Student: The target is an MmcQ-like protein from Chitinophaga: MFELIKEYCLSLPAVAVKEKRNGGLYFSVYDRLFCILYQDAPQQVAFKCTPEVFHFLISRPAIVPAPQLARYHWVQLERSDVFPFSDLAMQIHAAYDMERKAGEPQVNVIPVPRSAPAIYFPTR

The starting design is a 63-residue minibinder: LTEEEDKKLDEIDKKMGDPGAVMNIVYLYGIDVDDEELDKLLGKFSEEDKKVIKKYASDVRKL

Computed backbone of the complex, before any changes:
């Protein structure tokens, strides 16, 4: 399971990965984190959710609010096999898409100071 | 983090216009460095904001 999810994450367009000293693989797109895979048993998995999905998932067995990330609506699976591969891959893809859209560069953005109201820009 | 420190993180994210700004700084750049290096990365933040960000990074490093 772990190797399948790792290869799936690595296949995503523009994805970057960093390995941390704790053995975690930290996946981001456009400098926005969306998934963490822990290599050591029980090989836990953390990913970002919408608020609605977050509250639903943490009510289920073996799914908890992600430590230090719950305020951002991240969940953590206590083991990698809580979901079938296809279901886990779908959740990770949804997290990736959300962060990709929020971080994707816009070539037609009008130059405005970062302190300006967001109404001058397309929604990110 | 305490509830008060969480609120301060939310205020920093709002000032940056990105609800995930501090989280991404800490998780992508802040957990593999010590507080001295992190302080240099945060060079444009106020000392009050740096204190909260460094506290969050410290908690994340303990995971």
């Amino acid at each position: 399971m772990f190797e399948l999810i790792k290869e799936y994450c690595l296949s995503l367009p523009a994805v970057a990965v960093k390995e941390k000293r704790n053995g975690g693989l930290y996946f981001s797109v456009y400098d926005r984190l969306f998934c963490i895979l822990y290599q050591d048993a029980p090989q836990q998995v953390a990913f970002k959710c919408t608020p609605e999905v977050f509250h639903f998932l943490i009510s289920r067995p073996a799914i908890v609010p992600a430590p230090q990330l719950a305020r951002y609506h991240w969940v953590q699976l206590e083991r990698s096999d809580v979901f079938p591969f296809s279901d886990l891959a779908m959740q990770i893809h949804a997290a990736y898409d959300m962060e990709r859209k929020a971080g994707e560069p816009q070539v037609n953005v009008i130059p405005v100071p970062r302190s300006a109201p967001a109404i001058y820009f397309p929604t990110r | 983090l305490t509830e008060e420190e969480d609120k301060k993180l939310d205020e920093i994210d709002k000032k940056m216009g990105d609800p995930g700004a501090v989280m991404n700084i800490v998780y992508l750049y802040g957990i593999d460095v010590d507080d001295e290096e992190l302080d240099k990365l945060l060079g444009k933040f106020s000392e009050e904001d740096k204190k909260v960000i460094k506290k969050y990074a410290s908690d994340v490093r303990k995971l």

Where do they meet?

Tutor: The site has a hydrophobic patch formed by target Y26, L33, I36, L69, Y72 and W74, along with charged residues such as K18, K20, D31, R32 and R71. The binder's second helix lies against it, with further contacts from its loops and its first and fourth helices. All the structures and binding effects here are computed, and none is measured.

Student: What happens in the first round, with D to N at position 6 and Y to F at position 27 of the binder?

Tutor: Predicted binding is improved, and both swaps enter the current lead. In the first helix, N6 loses the salt bridge to target R71 but keeps a backbone hydrogen bond to it. In the second, F27 sheds a hydroxyl and still rests against target Y26, L33, I36 and L69. A less polar ring may suit that patch, but neither swap can be credited alone.

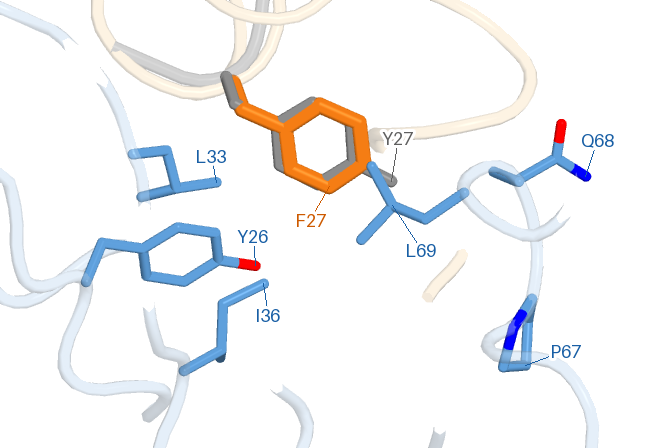
Y to F at position 27, with the old side chain gray, the new one orange, and target residues including Y26, L33, I36 and L69 blue. Here and below, any dashes link polar atoms that lie close in one sampled model; some don't hold up in repeat predictions, and the text doesn't count them.

Student: What about N to S at position 24?

Tutor: Computed binding goes down, so N24 stays. Serine preserves this second-helix position's hydrogen bond to the backbone of target L33, but no longer lies against target R32. Asparagine's extra length probably lets it do both.

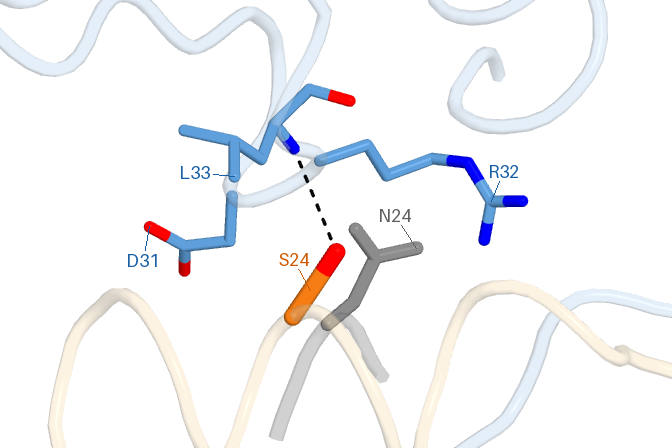
N to S at position 24, beside target D31, R32 and L33.

Student: And F to V at position 27?

Tutor: The swap is predicted to be damaging. Valine touches target Y26 and L33 but falls short of I36 and L69, suggesting that a small, branched side chain covers too little of the patch. The current lead keeps F27.

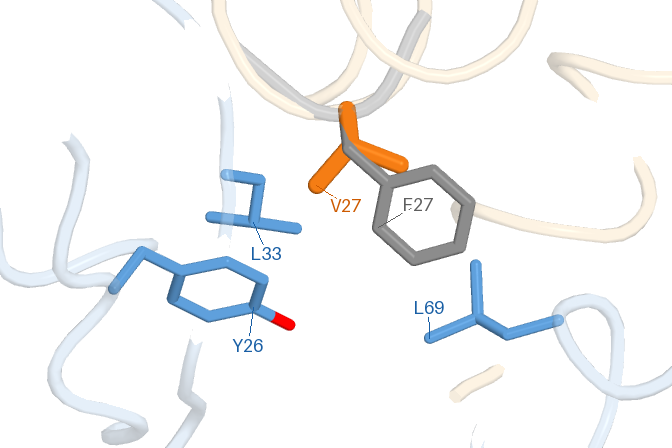
F to V at position 27, with target Y26, L33 and L69.

Student: How does L to P at position 63 fare?

Tutor: Predicted binding is reduced, and leucine remains. As the binder's terminal residue, L63 leans on target P67 and Q68, whereas proline makes no lasting contact. Losing that foothold is a likely cause.

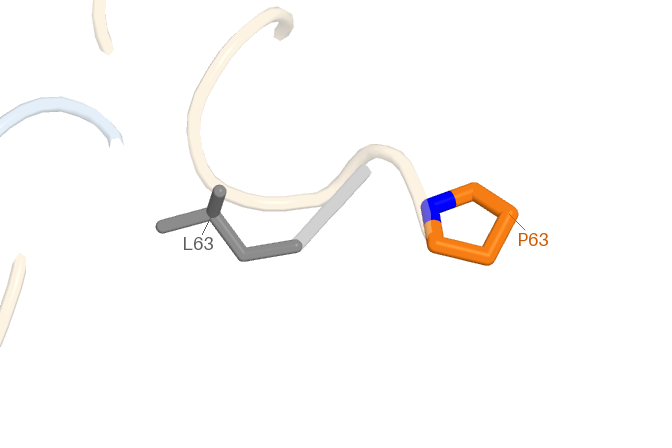
L to P at position 63 of the binder.

Student: What if N to E at position 24 comes with Y to R at position 56?

Tutor: Computed binding goes down sharply, and neither is kept. Binder E24 still meets target R32 but loses the hydrogen bond to the L33 backbone; glutamate lacks asparagine's amide donor. In the fourth helix, R56 keeps tyrosine's contacts with target Q68 and adds a hydrogen bond, while binder Y29 loses its bond to target D31. Position 24 looks suspect, but the effects cannot be separated.

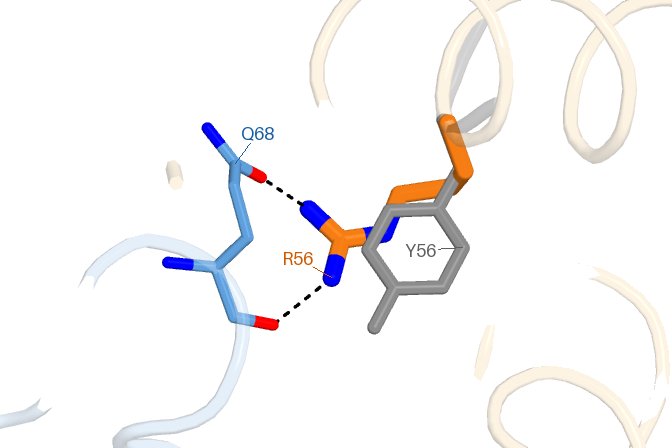
Y to R at position 56, next to target Q68.

Student: What does I to M at position 31 do?

Tutor: It is predicted to be advantageous and joins the current lead. This loop residue still nestles against target K20 and Y26, though its backbone hydrogen bond to target R21 disappears. Nearby, target K20 gains a hydrogen bond with the binder's F27 backbone and a salt bridge with binder D32. Flexible, unbranched methionine may let the loop settle more comfortably.

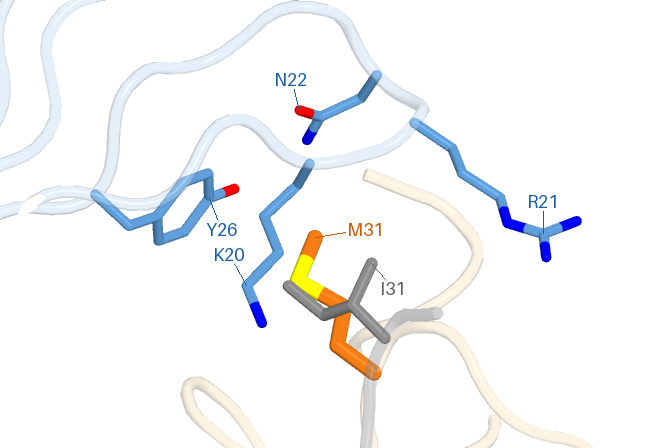
I to M at position 31, among target K20, R21, N22 and Y26.

Student: How about F to V at position 27 together with M to A at position 31?

Tutor: Predicted binding is reduced, so the current lead stands. Valine again misses target I36 and L69, and alanine gives up methionine's hold on target K20 and Y26. Both remove hydrophobic surface, but valine was already unfavorable alone, so alanine's share is uncertain.

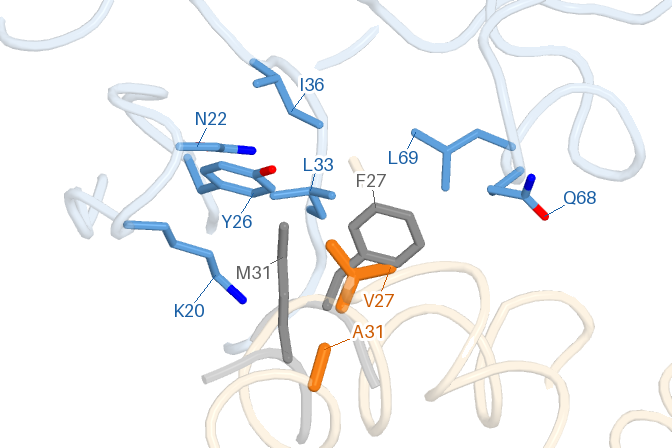
F to V at position 27 and M to A at position 31, with target K20, Y26, L33, I36 and L69.

Student: And M to E at position 31 with Y to M at position 56?

Tutor: The pair is predicted to be very damaging and is dropped. Binder E31 forms a salt bridge with target K20 but leaves target Y26. Binder M56 trades its contacts with target Q68, including the hydrogen bond, for contact with target Y72. The new charge pair apparently cannot offset the losses, though either swap could be mainly responsible.

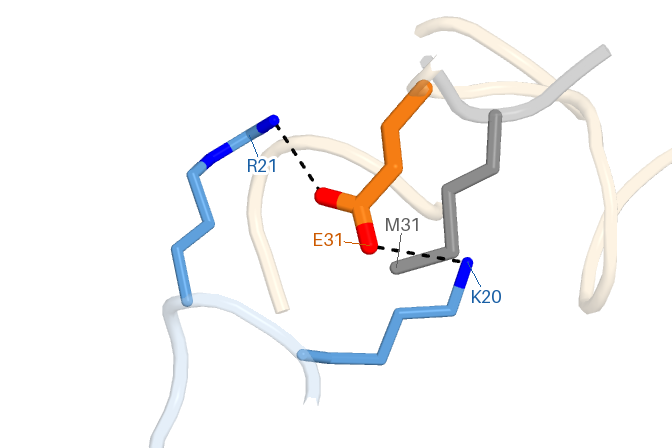
M to E at position 31, near target K20 and R21.

Student: What comes of L to T at position 63?

Tutor: Predicted binding is essentially unchanged, and the current lead retains leucine. Threonine loses target Q68 but stays against P67. Set beside proline's result, this suggests that partial contact is enough at the binder's tail.

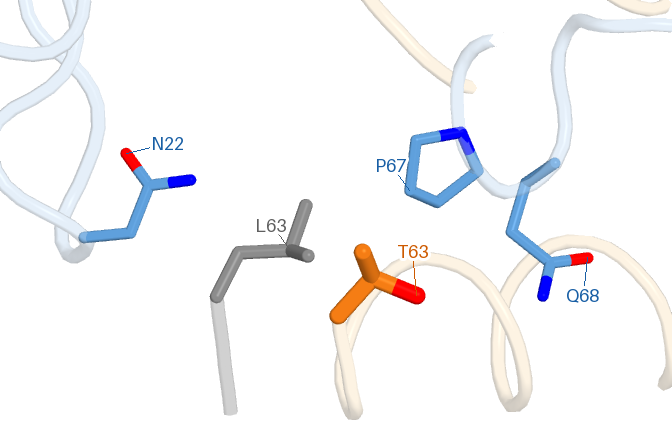
L to T at position 63, with target N22, P67 and Q68.

Student: What about G to D at position 20?

Tutor: Computed binding goes up, and D20 is carried forward. Glycine in this loop has no persistent partner, whereas aspartate forms salt bridges with target R32 and K48. These seem to outweigh the nearby negative charge of target E99 and some losses elsewhere, including binder M23's contact with target W74.

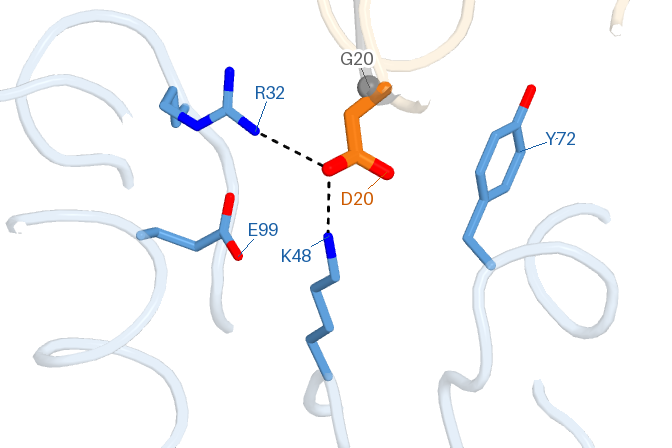
G to D at position 20, among target R32, K48, Y72 and E99.

Student: How does M to P at position 23 turn out?

Tutor: Predicted binding is greatly reduced, so methionine stays. From the second helix, M23 reaches target L69 and Y72, while proline reaches only Y72. Proline also lacks a backbone amide hydrogen and restricts the chain's geometry, which may disturb this helix.

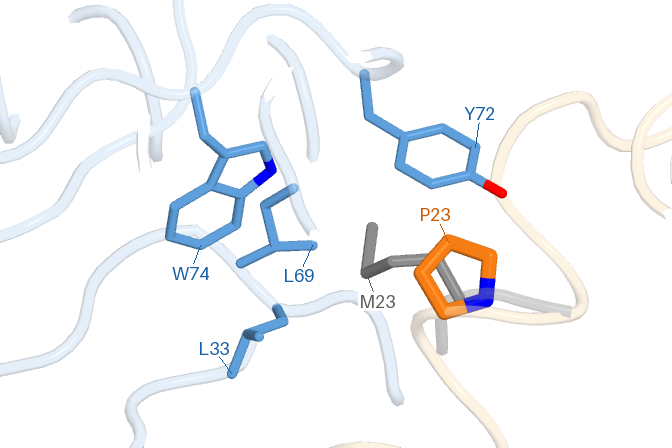
M to P at position 23, with target L33, L69, Y72 and W74.

Student: And the round with F to L at position 27?

Tutor: Computed binding goes down, and F27 is retained. Leucine holds on to target Y26, L33 and L69 but misses I36. Together with valine's result, this suggests that being hydrophobic is insufficient here, and that a broad aromatic ring fits better.

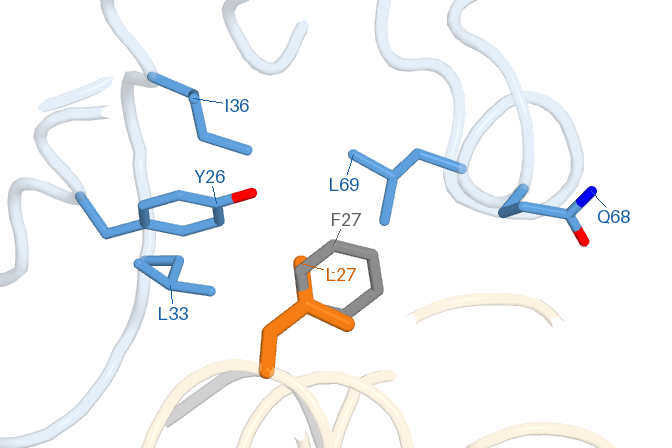
F to L at position 27, beside target Y26, L33, I36 and L69.

Student: What is the effect of D to W at position 13?

Tutor: It is predicted to be severely damaging and is left out. Aspartate in the first helix only grazes target R71 and Y72, and tryptophan finds no stable contact. The contacts do not explain so large an effect.

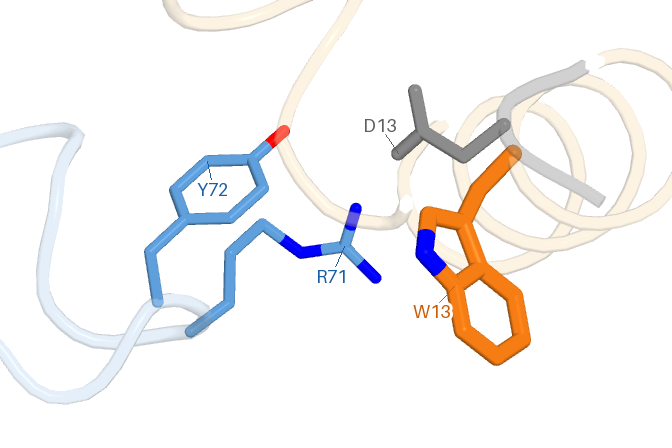
D to W at position 13, with target R71 and Y72.

Student: What about M to F at position 23?

Tutor: Computed binding goes down steeply, and the current lead keeps M23. Phenylalanine touches target L33 and W74 as well as L69 and Y72, but the binder shifts on the target. The rigid ring may fit only by displacing the rest of the interface, so touching more residues need not help.

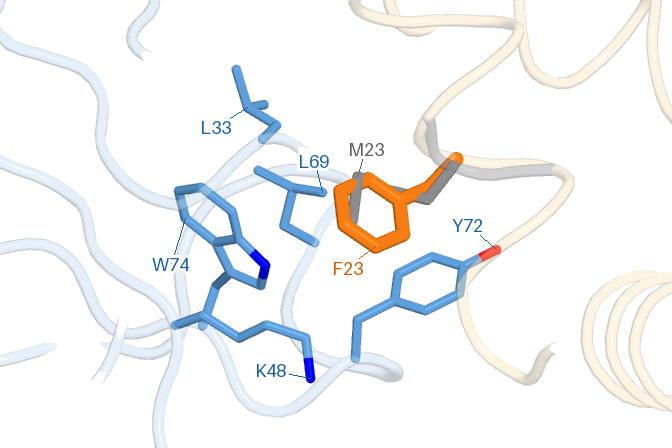
M to F at position 23, among target L33, L69, Y72 and W74.

Student: How does M to W at position 31 fare?

Tutor: Predicted binding is strongly reduced, leaving M31 in place. Tryptophan stays by target K20 but meets N22 instead of Y26. Binder F27 also loses target I36, and binder L28 loses target L33 and its backbone bond to target K20. The bulky ring seems to unsettle the neighboring helix.

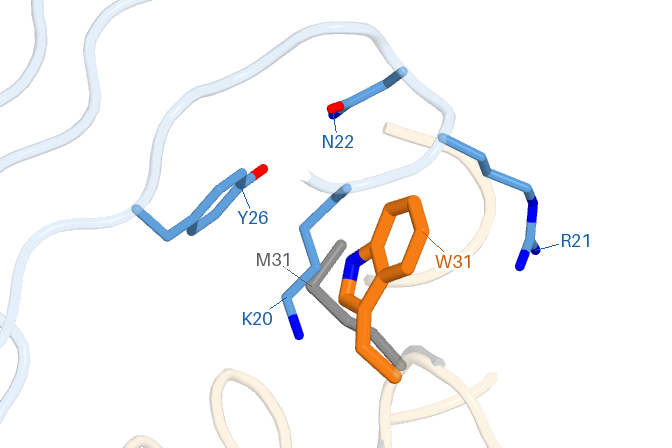
M to W at position 31, with target K20, R21, N22 and Y26.

Student: And L to D at position 28?

Tutor: This swap is predicted to be highly damaging and is discarded. Leucine in the second helix sits against target D31 and L33, with its backbone hydrogen-bonded to target K20. Aspartate merely brushes target K18, K20 and D31, and binder Y29 loses its bond to target D31. Lost hydrophobic contact and repulsion between the aspartates are both plausible causes.

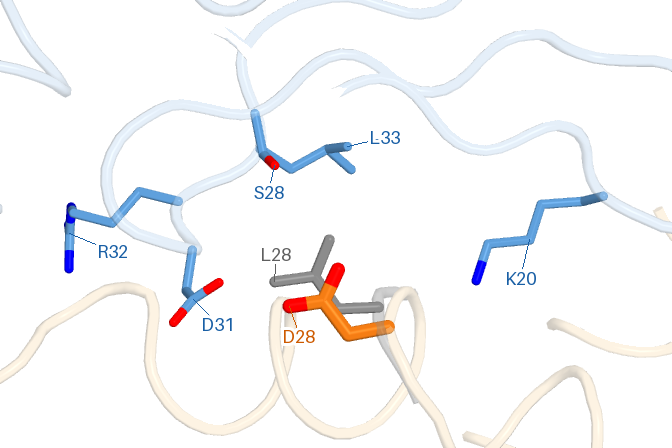
L to D at position 28, near target K20, S28, D31 and L33.

Student: What happens with D to Q at position 18?

Tutor: Predicted binding is improved, and Q18 enters the current lead. This loop position gives up its salt bridge and now only skims target R32. However, the backbone of binder P19 gains a hydrogen bond to that arginine, and binder D20 settles against target Y72. With binder D20 already pairing with target R32, removing a neighboring negative charge may let the loop sit better.

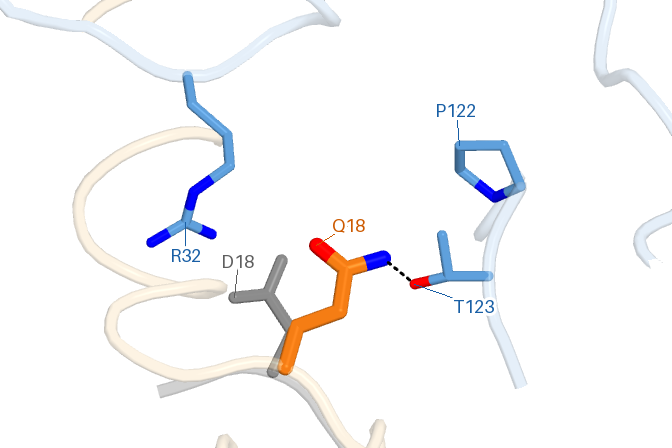
D to Q at position 18, with target R32, P122 and T123.

Student: Which design is best overall?

Tutor: The current lead, whose predicted binding is greatly improved over the start and whose interface is modelled with confidence. It carries N6, Q18, D20, F27 and M31 as its new residues: LTEEENKKLDEIDKKMGQPDAVMNIVFLYGMDVDDEELDKLLGKFSEEDKKVIKKYASDVRKL

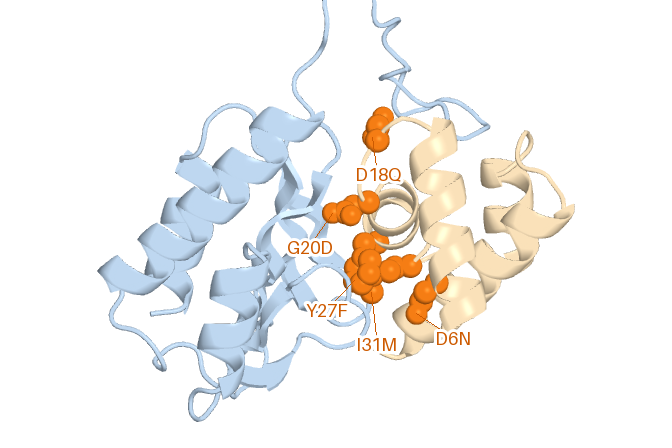
The final complex, with the target pale blue, the binder pale orange and the side chains that differ from the start as orange spheres.

Student: So what does this target want from a binder?

Tutor: The predictions favor a closely fitted hydrophobic face on the binder's second helix and the loop after it. That means flexible methionine at 23 against target L69 and Y72, phenylalanine at 27 across target Y26, L33 and L69, leucine at 28, and methionine at 31 against target K20 and Y26. The ring's contact with target I36 is absent from the final design, so overall fit probably matters more than that particular contact.

Around this face, they favor asparagine at 24, which reaches both target R32 and the L33 backbone, and aspartate at 20, which pairs with target R32 and K48. Once that aspartate is present, neutral glutamine is preferred at 18. Position 63 accepts leucine or threonine, both touching target P67. Binder N6 and Y56 hydrogen-bond to target R71 and Q68 respectively, but no round isolates their contributions.

The predictions argue against proline at 23 or 63, smaller side chains at 24 or 27, bulky rings at 13, 23 or 31, and aspartate at 28, beside target D31.